The target is a bacterial SCP2 domain-containing protein.

Target sequence: MYENAKQVFEEKIATKIKTDPSKAKAIGALVVFHITGAQQGDWTLDCSKEPAILAEGGTEGAKVEVTMSEEDFVKLANGGLNPQMAFLGGKLKVKGDMGLAIKLGQILT

Starting nanobody (VHH) sequence, numbered sequentially along the chain: EVQLVESGGGLVQAGGSLRLSCAASGFTFSSQVFTWYRQAPGKEREWVAAIFPNGSTVYADSVKGRFTISRDNSKNTVYLQMNSLKPEDTAVYYCNVIVNSEYTPSEDYWGQGTQVTVSS

Predicted starting complex, target first:
């Protein structure tokens, strides 16, 4: 079980983009994550590169921006929160290309 | 086998309407989020609309108020009603779904597309 957003990015997401690059390739665009809470932070996943590049920190020009609290983001990564239900319930907020946001679920879970 | 088949494209004059269909098979239709994308010649693929299992819909700003996505679970079909069409709506329109399973990784599926051409 992951305990924080940094572990989710550096372990789960980093491993997924390395072992199954087709999911990142299907997104093919720059994505920014805004993680909120006591330990807030931004993360960039650049799926326009092959291989995709994951970096701590935000950037401009993303096709999709996803906002979640750290608690909900970790819960989602651990299988305790369904991405579609998180979006419908307002726990996962999307700015930009909603279709790409839906595809991100394949990487986050 | 998962299949998505788009239909309903064609040539239409600006200001006109078309209704696209996406017939789906090979998976549990009612629990999936469906999306429409479009791609104009020489341009990147563009997201258009999405519909969730509970019926909630989301639209790109460029089509909001003109396009309506809907679903009919009894026919395993997703629709895109396109009104007030403009020449810039000319594109191949694609239906897309990510099929989720409790026990296997999700897979991304696309149809072959249907051409929409809007004459000025």
């Amino acid at each position: 079980m992951y305990e924080n957003a940094k572990q989710v990015f550096e372990e789960k997401i980093a491993t997924k983009i390395k072992t199954d690059p087709s999911k990142a390739k299907a997104i093919g665009a720059l994505v920014v994550f805004h993680i909120t809470g006591a330990q807030q932070g931004d993360w960039t996943l650049d799926c326009s590169k092959e291989p995709a590049i994951l970096a701590e920190g935000g950037t401009e020009g993303a096709k999709v921006e996803v906002t979640m609290s750290e608690e909900d983001f970790v819960k989602l990564a651990n299988g305790g929160l369904n991405p579609q239900m998180a979006f419908l319930g307002g726990k996962l907020k999307v700015k930009g290309d909603m279709g790409l946001a839906i595809k991100l679920g394949q990487i986050l879970t | 086998e998962v299949q998505l088949v788009e239909s309903g494209g064609g040539l239409v004059q600006a200001g006109g309407s078309l209704r696209l269909s996406c017939a789906a098979s090979g998976f549990t239709f009612s629990s999936q989020v469906f999306t429409w994308y479009r791609q104009a010649p020489g341009k990147e693929r563009e997201w258009v609309a999405a519909i969730f299992p509970n019926g909630s819909t989301v639209y790109a700003d460029s089509v909001k108020g003109r396009f309506t996505i809907s679903r009919d679970n009894s026919k395993n079909t997703v629709y895109l009603q396109m009104n007030s069409l403009k020449p810039e709506d000319t594109a191949v329109y694609y239906c897309n779904v990510i099929v989720n399973s409790e026990y296997t990784p999700s897979e991304d599926y696309w149809g072959q597309g249907t051409q929409v051409t809007v004459s000025s």

All structures and effects described here are computed predictions, and none has been measured in an experiment.

Round 1 introduces p.Ser106Asp + p.Asp108Glu into the binder's CDR3, and the model suggests that affinity stays about where it was. Binder Ser106 lies against target Gln106 and hydrogen bonds to it through the backbone; aspartate also forms a hydrogen bond but loses the packing. Binder Glu108 preserves the salt bridge to target Lys103 and adds packing against it, while binder Ile98 loses contact with target Ile102. These small exchanges may offset one another, and the parent sequence is unchanged.

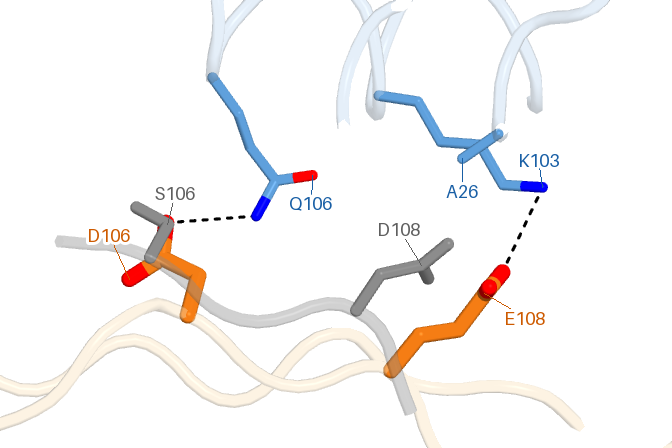
The p.Ser106Asp + p.Asp108Glu sites, with old side chains in gray, new ones in orange, and target Ala26, Lys103 and Gln106 in blue. Each close-up shows one of several predicted models, with close polar atoms joined by dashes; the text goes by what most predictions agree on, which may be fewer bonds.

Round 2 tests p.Val99Ile, and predicted affinity stays about the same. Neither valine nor the slightly larger isoleucine makes a persistent target contact from this CDR3 position. Elsewhere, binder Tyr37 gains a hydrogen bond to target Asp97, while binder Trp47, Val58 and Ile98 lose contact with target Gly99, Met98 and Gln106, respectively. The mutation is not adopted in this round.

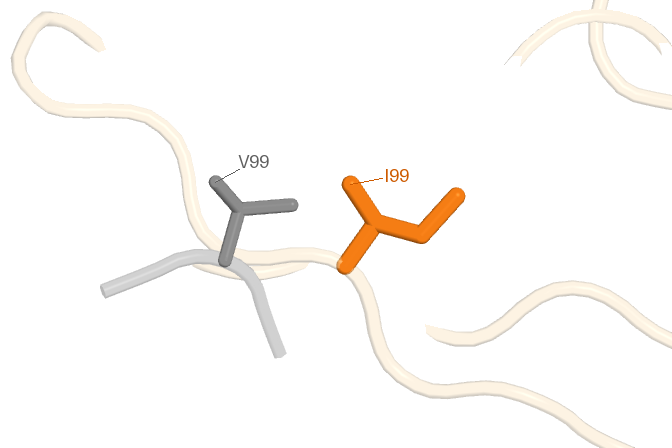
The p.Val99Ile site, with no target residue near enough to be drawn.

In round 3 the change is p.Phe52Met + p.Asn54Trp, and the computed verdict is strongly destabilizing for binding. In the parent sequence, CDR2 residue Phe52 rests on a hydrophobic patch formed by target Phe87, Leu88 and Met98, and binder Asn54 only grazes Leu88. The variant cannot be placed reliably on the target. Loss of the aromatic ring and crowding by tryptophan are both plausible causes, which this round cannot separate. Both mutations are discarded.

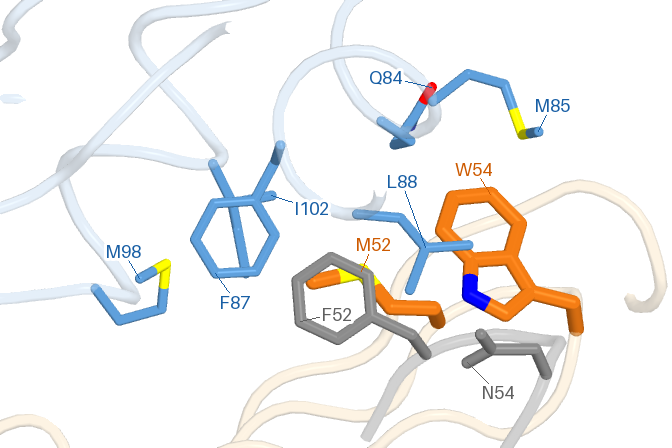
The p.Phe52Met + p.Asn54Trp sites with target Gln84, Met85, Phe87, Leu88, Met98 and Ile102.

Given p.Glu102Pro in round 4, the model expects essentially unaltered binding. Proline removes a negative charge and restricts the CDR3 backbone, but neither residue engages the target consistently. A hydrogen bond appears between binder Tyr37 and target Asp97 without evident benefit. The loop seems to tolerate proline here, and the parent sequence stands.

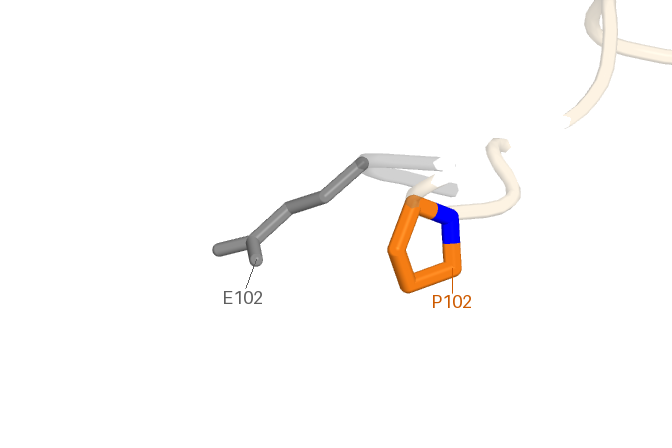
The p.Glu102Pro site, with the old binder superposed on the new pose and no target residue close enough to show.

Round 5 combines p.Phe52Ile + p.Asn96Ile + p.Ile98Val, and judged against the parent sequence, the predicted hold on the target is much looser. Before mutation, binder Phe52 covers the hydrophobic patch, binder Ile98 in CDR3 lies along the target helix bearing Ile102, Lys103 and Gln106, and binder Asn96 brushes Lys103. No dependable binding geometry emerges afterward. Smaller side chains at 52 and 98 could leave both surfaces underfilled, although no single mutation can be blamed. The set is dropped.

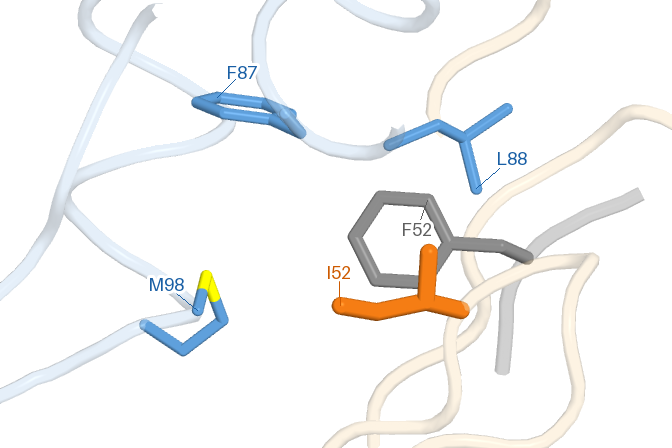
The p.Phe52Ile site with target Phe87, Leu88 and Met98.

In round 6, the model suggests that p.Phe52His alone leaves affinity far lower than before. The variant has no credible docked arrangement, so its contacts cannot be read. Histidine keeps a flat ring but is smaller and more polar than phenylalanine, which probably suits the nonpolar side chains of target Phe87, Leu88 and Met98 poorly. Ring shape by itself appears insufficient, and the binder keeps Phe52.

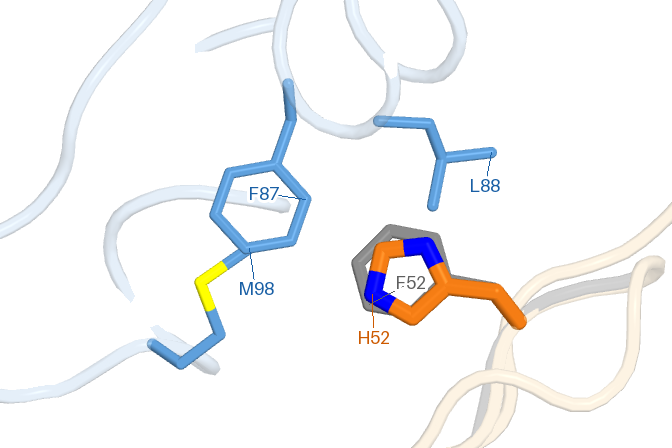
The p.Phe52His variant superposed on the earlier design's pose, with target Phe87, Leu88 and Met98.

Predicted affinity for the round 7 variant, p.Ser56Asn + p.Ser106Asp + p.Glu107His, stays roughly level. In CDR2, Asn56 sits against target Leu88, which serine scarcely reaches. In CDR3, Asp106 still touches target Gln106 but lacks the backbone hydrogen bond, and His107 gives up glutamate's marginal contact with the same residue. Binder Tyr37 gains packing and a hydrogen bond with target Asp97, while binder Trp47 leaves target Gly99. Gains and losses may cancel, and none of the mutations is kept.

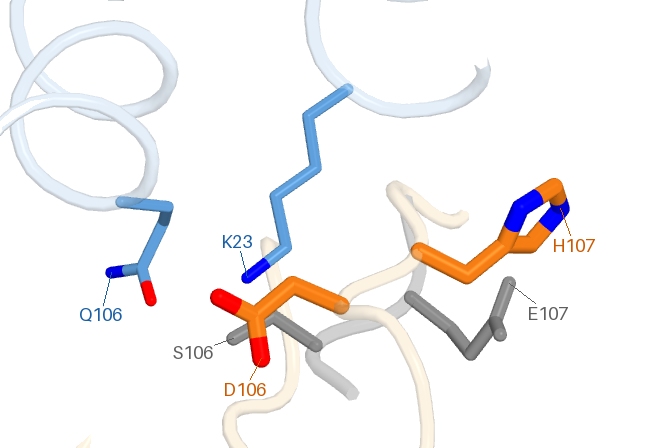
The p.Ser106Asp + p.Glu107His sites with target Lys23 and Gln106, the old binder overlaid on the new pose.

Round 8 makes the single change p.Asp108Leu, which is predicted to be strongly destabilizing for binding. Binder Asp108 forms a salt bridge with target Lys103, whereas leucine has a similar branched shape but no charge to offer the lysine. The model finds no convincing placement for the variant. Since glutamate is tolerated in round 1, the negative charge is probably what matters, and Asp108 is retained.

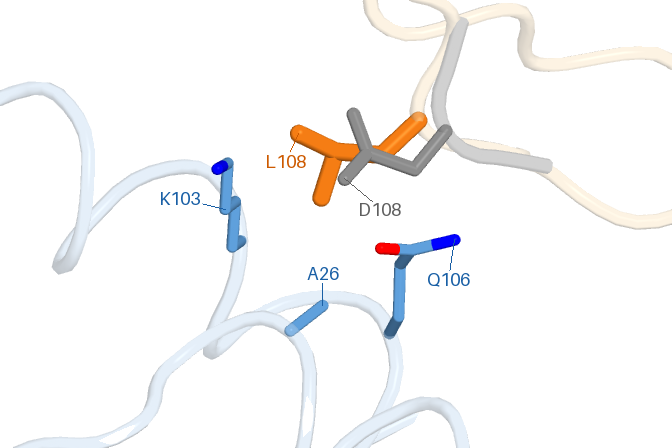
The p.Asp108Leu variant overlaid on the earlier design's pose, with target Ala26, Lys103 and Gln106.

Given p.Val58Asn + p.Asn100Thr + p.Glu102Pro in round 9, the model expects diminished binding. Binder Val58 in CDR2 contacts target Phe87 and Met98, while binder Asn100 and Glu102 have no lasting contacts; the variant's position on the target is uncertain. Proline alone is neutral in round 4, so a polar amide beside the hydrophobic patch is a likelier cause, though an effect of Thr100 is not excluded. The parent sequence remains in place.

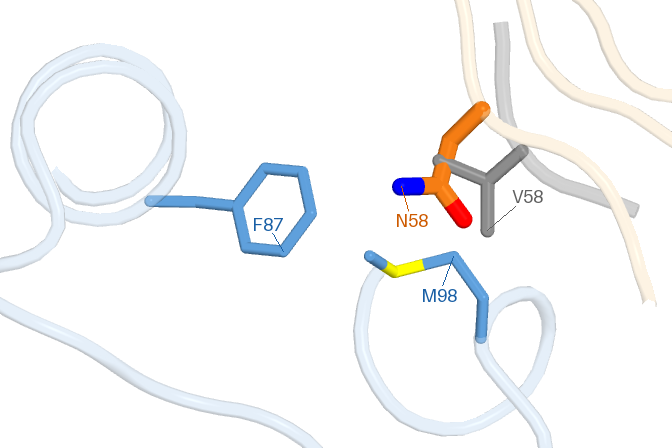
The p.Val58Asn site with target Phe87 and Met98.

Round 10 isolates p.Phe52Met, and its modelled hold on the target is looser than that of the parent sequence. No reliable complex is obtained. Methionine is hydrophobic, but its flexible chain presumably cannot match the broad face that phenylalanine presents to target Phe87, Leu88 and Met98. The loss is milder than in round 3, suggesting that binder Trp54 carries an additional cost there. The mutation is rejected.

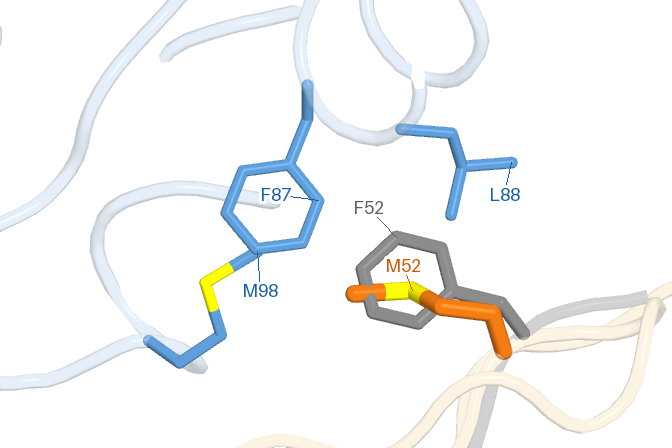
The p.Phe52Met site with target Phe87, Leu88 and Met98.

For round 11, the model suggests that p.Asp108Glu leaves affinity about where it was. The longer side chain maintains the salt bridge and also lies against target Lys103, while binder Val58 loses contact with target Met98. Set beside the leucine result, this implies that binder position 108 needs its charge more than a particular length. Aspartate stays in the parent sequence.

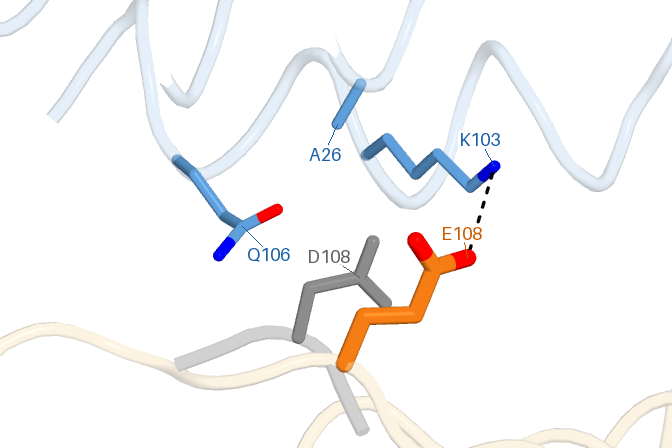
The p.Asp108Glu site with target Ala26, Lys103 and Gln106.

Round 12 tests p.Glu102Pro + p.Thr104Ser + p.Ser106Ala, and predicted affinity goes up. Binder positions 102 and 104 have no stable target contact before or after, and Ala106 stays against target Gln106 without the earlier backbone hydrogen bond. Binder Pro105 now meets target Ser22, and binder Tyr37 packs against and hydrogen bonds to target Asp97. Binder Trp47 and Ile98 lose contact with target Gly99 and Gln106, respectively.

The Tyr37 contacts also appear in neutral variants, so they are unlikely to explain the gain alone. A subtly reshaped CDR3 is a reasonable inference, but no individual mutation can be credited. All three enter the parent sequence.

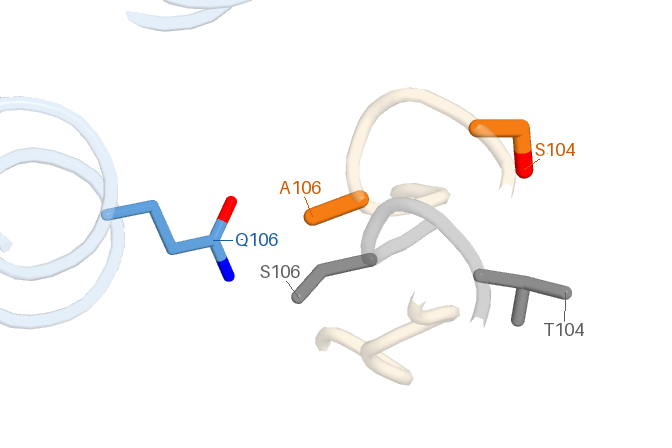
The p.Thr104Ser + p.Ser106Ala sites with target Gln106, the old binder superposed on the new pose.

In round 13 the change is p.Ser56Thr + p.Val99Ile, and the computed verdict is stabilizing for binding. With its extra methyl group, binder Thr56 settles against target Leu88, which serine only skims, while Ile99 still makes no regular target contact. Binder Trp47 and Phe52 pick up contacts with target Gly96 and Met98, respectively, and binder Asp108 loses packing against target Lys103 but keeps the salt bridge. Because p.Val99Ile is neutral in round 2, threonine is the likelier contributor, although that comparison involves an earlier parent sequence. Both mutations are carried forward.

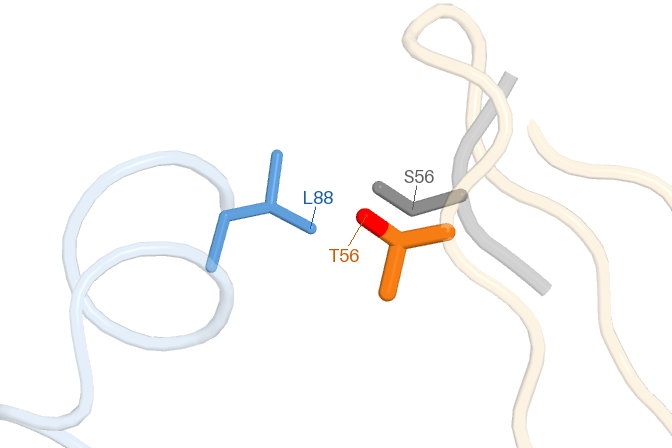
The p.Ser56Thr site with target Leu88.

Given p.Ile98Leu + p.Asp108Gln in round 14, the model expects greatly diminished binding. In the parent sequence, Ile98 fits against target Gly99 and Lys103, and Asp108 pairs with that same lysine. The variant yields no trustworthy binding mode. Glutamine can form hydrogen bonds but not a salt bridge, which is consistent with round 8; leucine's different branching may also disturb the fit to the helix. Neither mutation is kept.

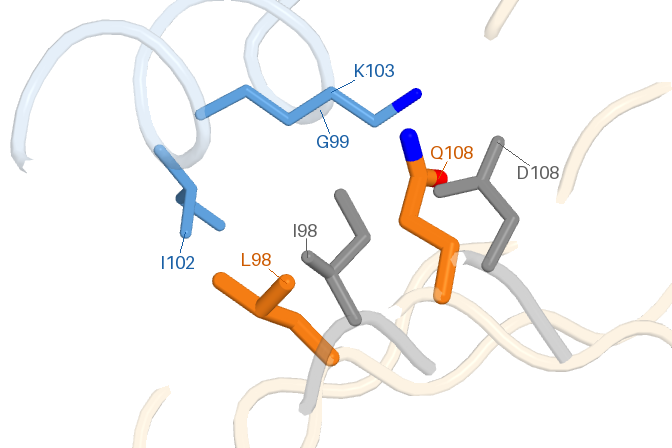
The p.Ile98Leu + p.Asp108Gln variant placed on the earlier design's pose, with target Gly99, Ile102 and Lys103.

Round 15 introduces p.Phe52Leu, and relative to the parent sequence the predicted hold is looser. Leucine still contacts target Phe87 and Leu88 and newly reaches Gln84, but it no longer touches Met98. A hydrogen bond from binder Asn100 to target Gln106 also disappears. As with methionine, hydrophobic character seems only a partial substitute for a ring that spans the patch, and Phe52 is retained.

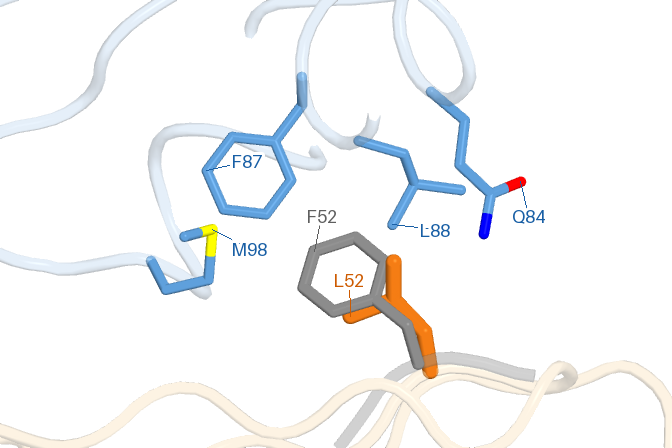
The p.Phe52Leu site with target Gln84, Phe87, Leu88 and Met98.

In round 16, the model suggests that p.Asn100Val leaves affinity higher than before. In the current parent sequence, CDR3 residue Asn100 both touches and hydrogen bonds to target Gln106; valine keeps only the packing. The contacts therefore do not explain the gain. One possibility is that the hydrogen bond is worth little in competition with water, while a beta-branched residue steadies the loop. Val100 joins the parent sequence.

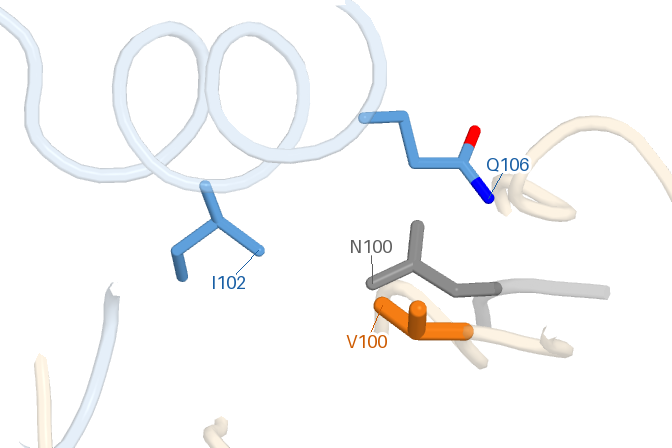
The p.Asn100Val site with target Ile102 and Gln106.

Predicted affinity for the round 17 variant, p.Val58Leu + p.Ile98Asp + p.Ser104Arg, falls sharply. In the parent sequence, Val58 contacts target Phe87, Ile98 lies on target Gly99, Ile102 and Lys103, and the Ser104 backbone hydrogen bonds to target Gln106. The variant's contacts are unresolved because its placement is unreliable. Burying aspartate on a largely nonpolar helix face could be costly even with a lysine nearby, but the larger leucine and arginine may contribute too. All three are discarded.

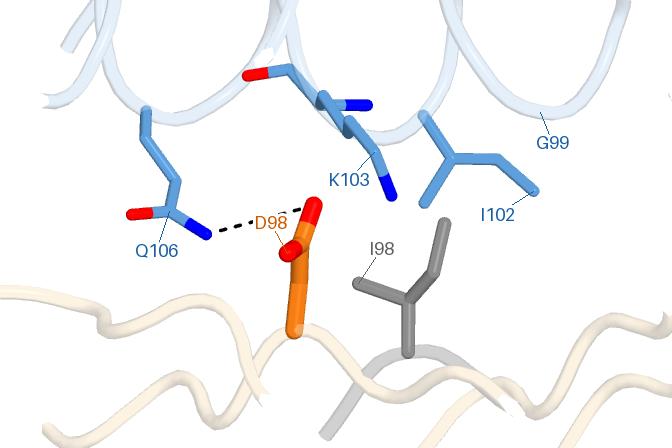
The p.Ile98Asp site with target Gly99, Ile102, Lys103 and Gln106.

Round 18 makes the change p.Phe34Met, which is predicted to be stabilizing for binding. Neither side chain at this CDR1 position has a sustained target contact, so the interface offers no direct explanation. The position usually faces the nanobody core, and methionine might adjust the support for neighboring interface residues such as binder Val33. The mutation is kept.

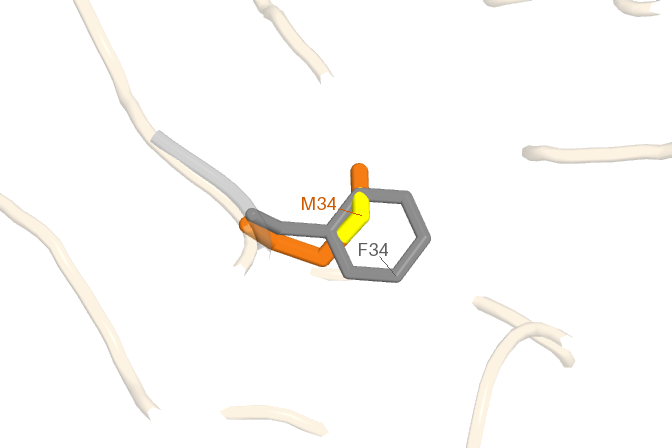
The p.Phe34Met site, with no target residue within drawing distance.

The best design overall comes from round 18 and carries p.Phe34Met + p.Ser56Thr + p.Val99Ile + p.Asn100Val + p.Glu102Pro + p.Thr104Ser + p.Ser106Ala. Its predicted binding is far better than that of the starting design, and its interface is modelled with confidence.

Final sequence: EVQLVESGGGLVQAGGSLRLSCAASGFTFSSQVMTWYRQAPGKEREWVAAIFPNGTTVYADSVKGRFTISRDNSKNTVYLQMNSLKPEDTAVYYCNVIIVSPYSPAEDYWGQGTQVTVSS

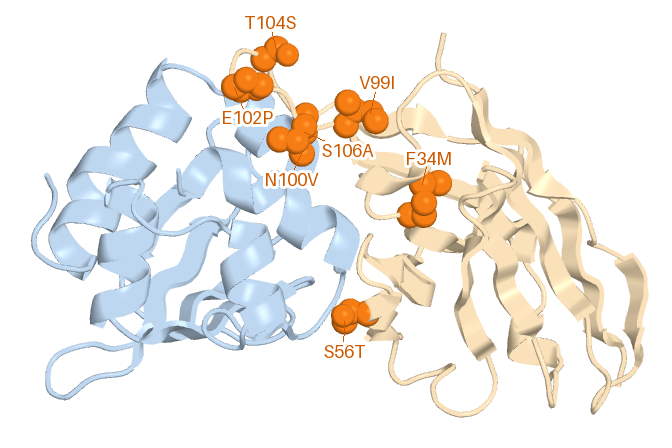
The whole final complex, with the target in pale blue, the binder in pale orange, and side chains that differ from the start as orange spheres.

Against this target, the predictions favor a binder that covers the hydrophobic patch and pairs with the lysine on the adjacent helix. Phenylalanine at binder position 52 spans target Phe87, Leu88 and Met98, supported by the compact binder side chains of Ala50, Asn54, Thr56 and Val58. Binder position 108 calls for an acid, aspartate or glutamate, opposite target Lys103, and binder Ile98 supplies nonpolar packing along target Gly99, Ile102 and Lys103. The binder framework also takes part, though it is never varied: Tyr37 hydrogen bonds to target Asp97, Trp47 covers target Gly96 to Met98, and Glu44 forms a salt bridge with target Lys63.

The predicted gains come from around these anchors. They include Met34 and Val100 individually, Thr56 together with Ile99, and Pro102 together with small residues at 104 and 106. In the final model, binder Ser101, Ser104 and Ala106 hold target Gln106 through their backbones, suggesting that loop shape matters more there than polar side chains. The predictions argue against replacing binder Phe52, even with another hydrophobic residue, and against removing the charge at 108. With less certainty, because these mutations occur only in combinations, they also disfavor a bulky residue at binder position 54 and substitutions of Val58 or Ile98.